Design review: an 87-residue minibinder against a bacterial nucleic acid-binding protein

Target, a nucleic acid-binding protein from Bacteria: MVVSNTSPIINLACIGRLNLLPALYGQIAIPAAVFHEIAVIDPEAPGAAEIRRAPWVQTWNVANRPLVAALSLELDPGESEAIACALERQASLLLIDERRGRSVAQRLGVPVMGLPGVLLLAKQRGIIGNIRPLLDALRHTAGFWITDALYARVMEEASET
Starting binder, the first parent sequence: MTEEELAALGGTRWLLERHPDAFAASLRDIIASIRRELARAESEDDEILIRVVLRPASGGGPPIERLQWVDGAAQLRALEALARRLE

Nothing here was measured in a laboratory: the structures are computed, and each effect is called from a prediction model's confidence in the interface.

1. The first mutant carries p.Leu67Trp. Leu67 sits on the binder's second strand and packs against the target's Leu120 and Glu157. The mutation is predicted to be damaging, so the parent sequence stays as it is. Trp67 reaches more of the target, adding Met113, Gly117 and Leu121, but the binder's Ala7 and Arg13 lose their contacts with target Arg107, and Arg13 also leaves Leu108. The larger ring probably gains local contact at the expense of the helical side of the interface.

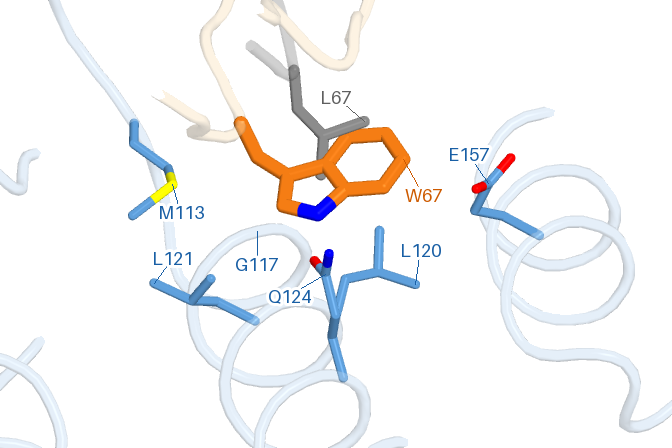
Close-up of p.Leu67Trp, with the old side chain gray, the new one orange and the target's Met113, Gly117, Leu120, Leu121, Gln124 and Glu157 blue. Throughout, dashed lines are the polar contacts of just the one model drawn; some don't hold up in repeat predictions, and the text doesn't count them.

2. Next comes p.Arg66His, one position earlier on the same strand. Arg66 only grazes the target's Leu93 and Pro111. Predicted binding is greatly reduced, and the mutation is not kept. His66 hydrogen-bonds to the backbone of target Ser92 and packs on Pro111, while the binder's Trp14 turns to target residues 90 and 91. Arg13 loses Arg107 and Leu108, and Leu49 loses its backbone hydrogen bond to Arg153. The new contacts seem not to repay those losses.

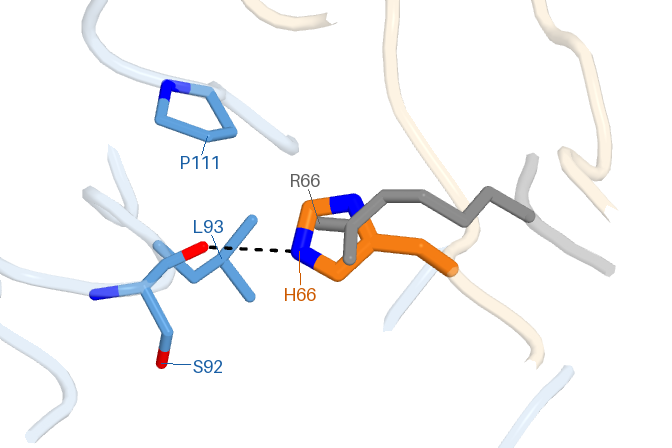
Close-up of p.Arg66His beside the target's Ser92, Leu93 and Pro111.

3. This mutant pairs p.Glu42Arg with p.Arg66His. Glu42 lies in a binder loop without a steady target contact; Arg66 has the same glancing contacts as before. Together the mutations are predicted to be strongly damaging, and the parent sequence stands. Arg42 now packs on target Ala149, while the changes around His66 largely repeat those of the previous mutant. Since p.Arg66His alone is also strongly damaging, the effect of Arg42 cannot be separated.

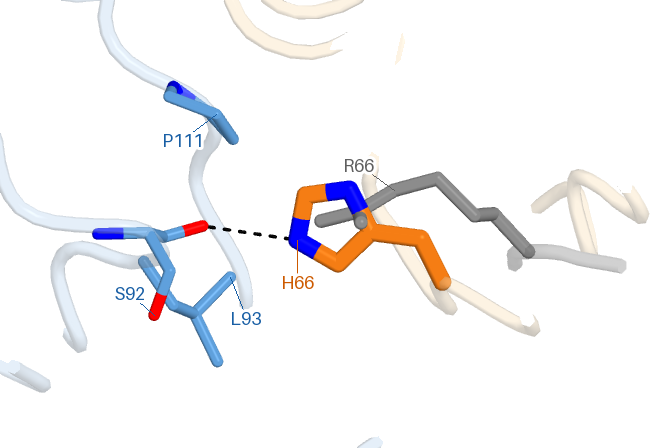
Close-up of p.Arg66His in the double mutant, with the target's Ser92, Leu93 and Pro111.

4. Here the mutation is p.Asp71Asn, near the end of strand 2. Asp71 forms a salt bridge with target Arg99 and a hydrogen bond to Ser103. The change is predicted to be severely damaging, and Asp71 is retained. Asn71 hydrogen-bonds to target Gln106 instead, and both earlier contacts disappear. The likely reason is charge: asparagine is close to aspartate in size but is neutral, so it cannot form a salt bridge with Arg99.

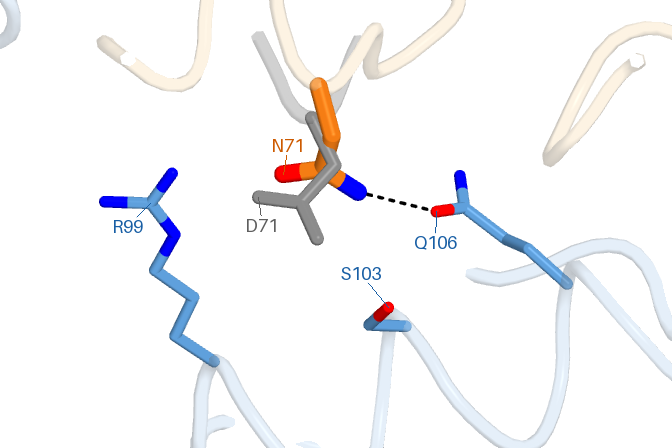
Close-up of p.Asp71Asn beside the target's Arg99, Ser103 and Gln106.

5. Two mutations already seen singly, p.Arg66His and p.Leu67Trp, are now combined. In the parent sequence Arg66 barely meets the target, and Leu67 packs on Leu120 and Glu157. Predicted binding is reduced, and neither mutation is carried forward. Trp67 spreads over target residues from Met113 to Glu157 and hydrogen-bonds to Gln124, while His66 makes only faint contact. Arg13 again loses Arg107 and Leu108, so the broader aromatic contact probably fails to compensate.

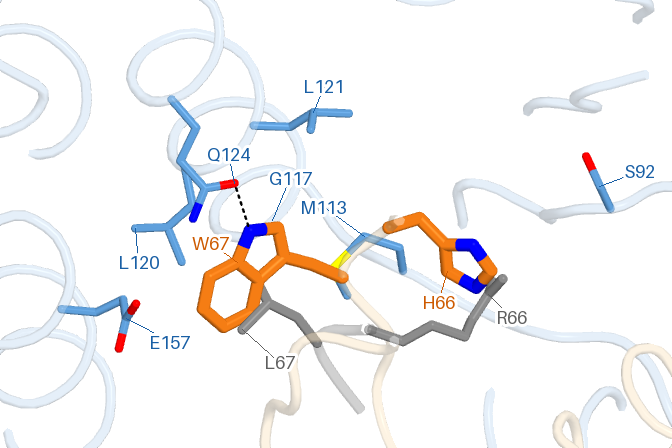
Close-up of p.Arg66His and p.Leu67Trp, with the target's Ser92, Met113, Gly117, Leu120, Leu121, Gln124 and Glu157.

6. The mutation p.Leu16Gly falls in helix 2, at a residue with no steady target contact. It is predicted to be damaging, and Leu16 remains. Gly16 does not touch the target either, yet Ala7 loses its packing on target Arg107, and the hydrogen bond from Gln68 to Gln106 gives way to one from the backbone of Trp69. The effect is probably indirect: glycine has no side chain to pack within the binder and makes a helix more flexible.

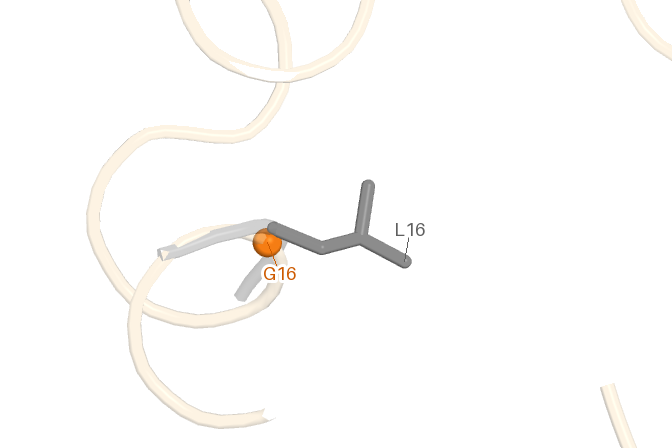
Close-up of p.Leu16Gly, where no target residue is close enough to be drawn.

7. Next is p.Asp45Tyr, in the loop before strand 1. The backbone of Asp45 hydrogen-bonds to target Arg99. Predicted binding is reduced, so the parent sequence keeps Asp45. Tyr45 preserves that backbone hydrogen bond, and no other contact is seen to change. The listed contacts therefore do not explain the drop; losing a negative charge near a positively charged arginine is one possible cause.

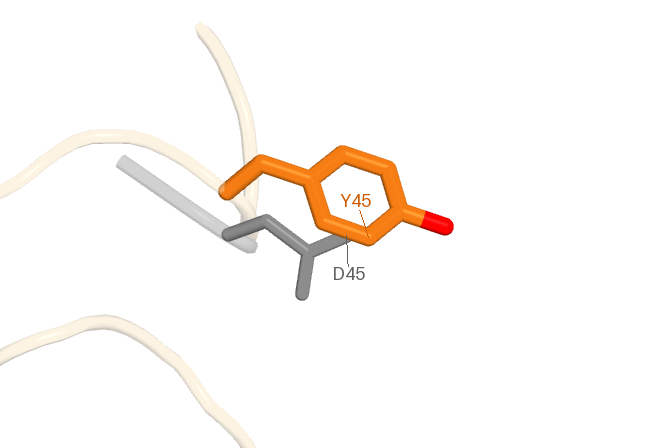
Close-up of p.Asp45Tyr, with no target residue near enough to be drawn.

8. This mutant has p.Ile50Met, in the middle of strand 1. Ile50 makes only slight contact with target Arg153. The mutation is predicted to be highly damaging, and it is set aside. Met50 has no steady contact, and the disturbance extends further: Asp71 loses its salt bridge with Arg99, Gln68 its hydrogen bond to Gln106, and Leu67 its packing on Glu157. Methionine's longer, more flexible side chain may upset neighboring parts of the binder.

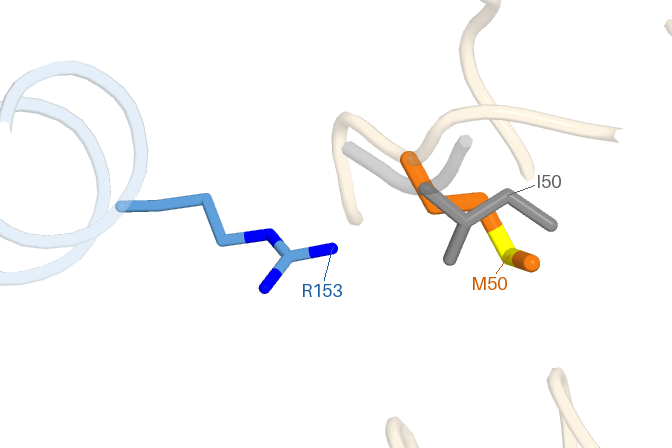
Close-up of p.Ile50Met beside the target's Arg153.

9. Two strand 2 positions change together: p.Arg66Phe and p.Trp69Phe. Arg66 barely meets the target, whereas Trp69 packs on Arg102, Val112 and Leu150. The pair is predicted to be advantageous, and both mutations enter the parent sequence. Phe69 packs on Arg102, Met113 and Leu150, and its backbone hydrogen-bonds to Gln106. Phe66 has no steady contact. Glu37 also gains packing on Arg153. A smaller aromatic ring may suit this mostly nonpolar patch, but the two contributions are not isolated.

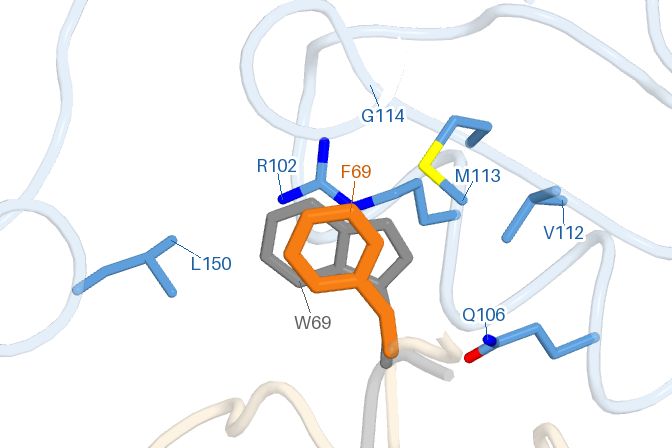
Close-up of p.Trp69Phe, with the target's Arg102, Gln106, Val112, Met113, Gly114 and Leu150.

10. The new parent sequence receives p.Arg40Tyr in helix 3 and p.Asp71Leu in strand 2. Arg40 forms a salt bridge with target Glu156 but lies near the like-charged Arg153; Asp71 holds Arg99 and Ser103. The double mutant is predicted to be severely damaging and is dropped. The model no longer places the binder with confidence, so new contacts cannot be read. Both mutations remove a charge used in a salt bridge, a plausible joint cause, though their shares are unknown.

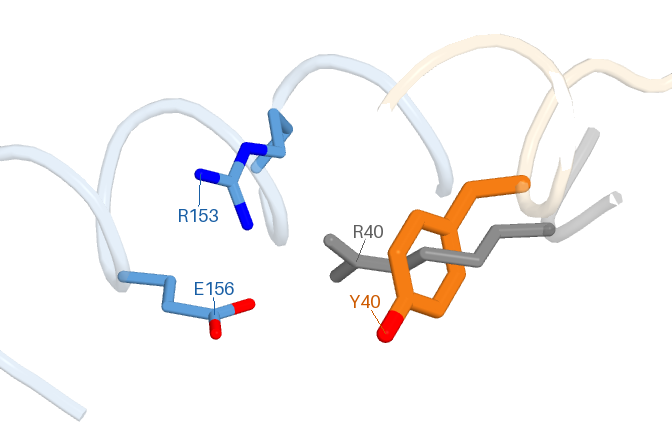
Close-up of p.Arg40Tyr beside the target's Arg153 and Glu156.

11. p.Leu67Trp returns, now alongside Phe66 and Phe69. Leu67 still packs on the target's Leu120 and Glu157. Predicted binding is again reduced, and Leu67 stays. Trp67 packs across Met113, Gly117, Leu120, Leu121 and Glu157 and hydrogen-bonds to Gln124, but the salt bridge between the binder's Arg51 and target Glu157 is lost. The bulky ring probably disturbs its surroundings more than its added contacts help.

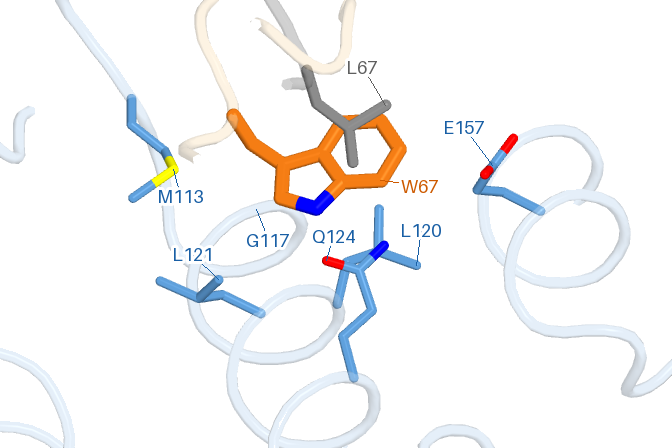
Close-up of p.Leu67Trp in the Phe69 background, with the target's Met113, Gly117, Leu120, Leu121, Gln124 and Glu157.

12. This mutant joins p.Glu37Asp in helix 3 to p.Arg51Pro in strand 1. Glu37 packs on and forms a salt bridge with target Arg153; Arg51 forms one with Glu157. Together the mutations are predicted to be profoundly damaging, and neither is adopted. No reliable placement remains from which to read contacts. Proline cannot supply the positive charge that pairs with Glu157, and aspartate is shorter than glutamate, but the result does not apportion the harm.

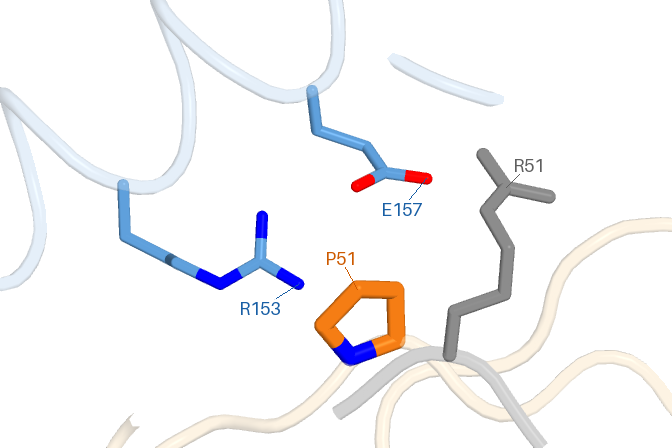
Close-up of p.Arg51Pro beside the target's Arg153 and Glu157.

13. Neighboring residues in helix 2 change here: p.Arg13Phe and p.Trp14Phe. Arg13 hydrogen-bonds to the backbone of target Arg107 and packs on Leu108 and Gly109; Trp14 packs on Pro111. Predicted binding is sharply reduced, and the parent sequence retains both residues. The modeled complex becomes too uncertain to show replacement contacts. Phenylalanine cannot make Arg13's side-chain hydrogen bond and is smaller than tryptophan, so either change could contribute.

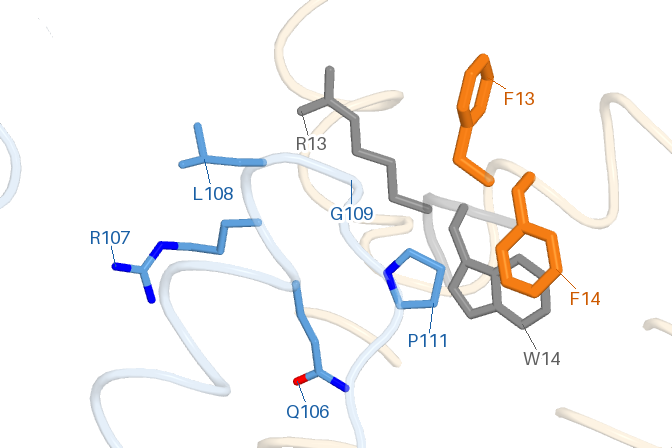
Close-up of p.Arg13Phe and p.Trp14Phe, with the target's Gln106, Arg107, Leu108, Gly109 and Pro111.

14. Position 66 changes again, this time by p.Phe66His. Phe66 has no steady target contact. The mutation is predicted to be advantageous, and His66 joins Phe69 in the parent sequence. His66 makes no steady contact either; the one recorded gain is Leu49 packing on target Arg153. Contacts explain little here, though a polar ring may suit a position without a target partner better than a greasy one.

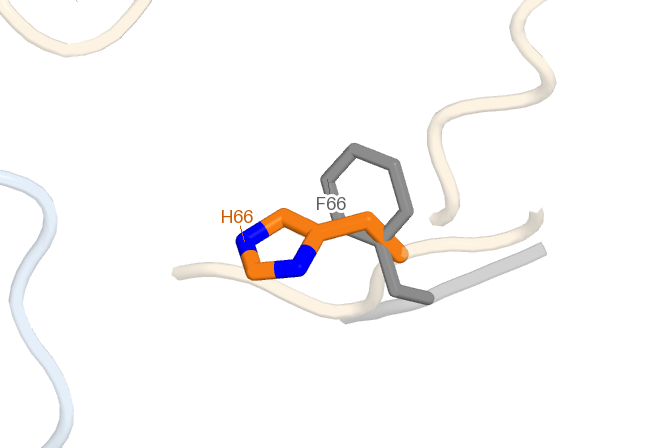
Close-up of p.Phe66His, where no target residue is close enough to be drawn.

15. The next mutant combines p.Gly10Arg, in a binder loop, with p.Phe69Tyr. Gly10 barely reaches target Gln106 and Arg107; Phe69 packs on Met113 and Leu150, with a backbone hydrogen bond to Gln106. The pair is predicted to be strongly damaging and is not kept. Arg10 packs on Gln106, and Tyr69 gains contacts including Arg102 and Gly114, but Ala7 and Arg13 lose Arg107. Adding positive charge near Arg107 may be unfavorable, although Tyr69's part is unresolved.

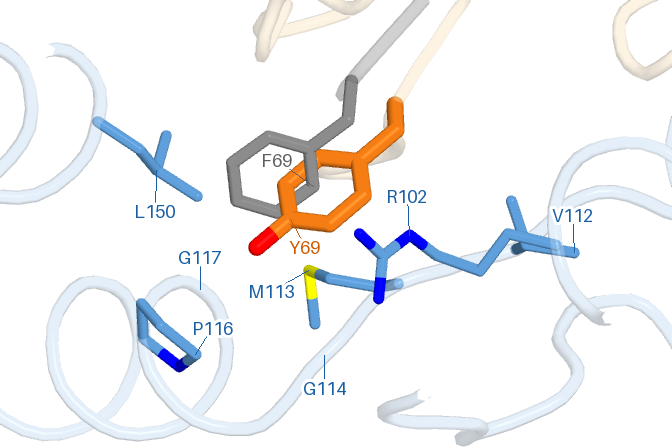
Close-up of p.Phe69Tyr, with the target's Arg102, Val112, Met113, Gly114, Pro116, Gly117 and Leu150.

16. p.Asp46Gly, in the loop before strand 1, is paired with p.Leu67Trp. Asp46 lies close to target Arg99 with little contact, and Leu67 now packs on Glu157 alone. Predicted binding is greatly reduced, and the parent sequence is unchanged. The whole binder shifts: Trp67 gains its familiar broad contacts, Trp14 moves to target residues 90 and 91, and Ala7 and Arg13 lose Arg107. Trp67's bulk may again contribute, but the role of Gly46 is not isolated.

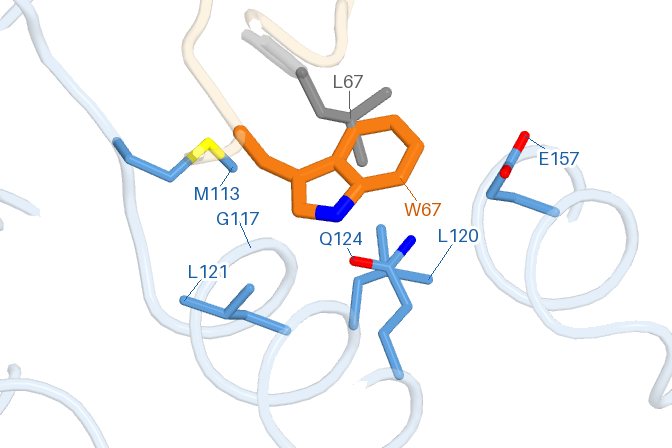
Close-up of p.Leu67Trp in the double mutant, with the target's Met113, Gly117, Leu120, Leu121, Gln124 and Glu157.

17. Finally, p.Asp46Ile tests that loop position alone. Asp46 again has only slight contact with target Arg99. The mutation is predicted to be severely damaging, and Asp46 stays. The binder loses a confident placement, so no new contacts can be described. Replacing a negative charge near Arg99 with a greasy side chain is a likely cause.

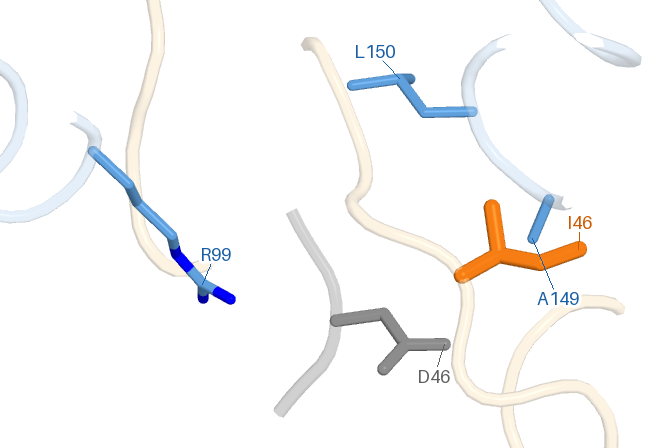
Close-up of p.Asp46Ile, laid onto the parent sequence's pose, with the target's Arg99, Ala149 and Leu150.

The overall best is the mutant from paragraph 14, which differs from the starting binder by p.Arg66His and p.Trp69Phe. Its predicted binding is greatly improved over the start.

Final binder: MTEEELAALGGTRWLLERHPDAFAASLRDIIASIRRELARAESEDDEILIRVVLRPASGGGPPIEHLQFVDGAAQLRALEALARRLE

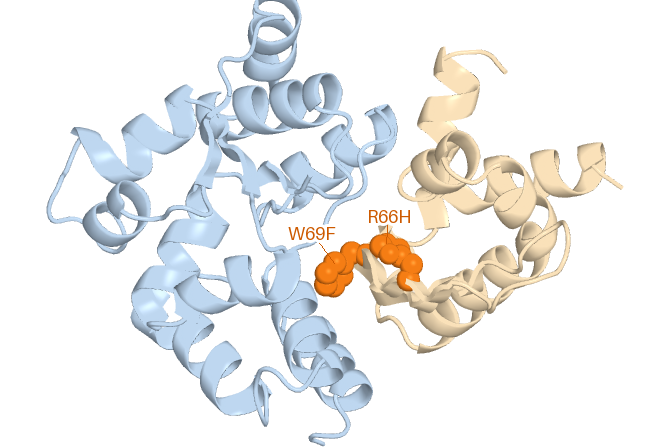
The whole final complex, with the target pale blue, the binder pale orange and the side chains that differ from the start shown as orange spheres.

What this target wants from a binder, as far as the predictions favor it, is charge in the right places around a modest nonpolar center. Asp71 should stay acidic to hold target Arg99 and Ser103: the neutral Asn71 is strongly damaging alone. Acidic residues are also favored at 45 and 46, near Arg99. Glu47, which pairs with Arg102, and Glu37, which pairs with Arg153, fit the same pattern, though Glu47 is untested and Glu37 was changed only alongside Arg51. Arg40 and Arg51 offer the opposite charge to target Glu156 and Glu157; their importance is likewise inferred from double mutants.

On helix 2, Arg13 and Trp14 cover the target's 107 to 111 stretch, and losing both is strongly damaging. At 67, leucine is favored over tryptophan, which gains contacts yet lowers the prediction in every background tried. At 69, phenylalanine is favored as part of a pair, not proven alone. At 66, histidine depends on context: it is damaging beside Trp69 but improves on Phe66 beside Phe69.

The predictions advise against neutralizing the acids near Arg99, enlarging position 67, or disturbing supporting residues such as Leu16 and Ile50. They also show that more local contacts do not guarantee a better interface.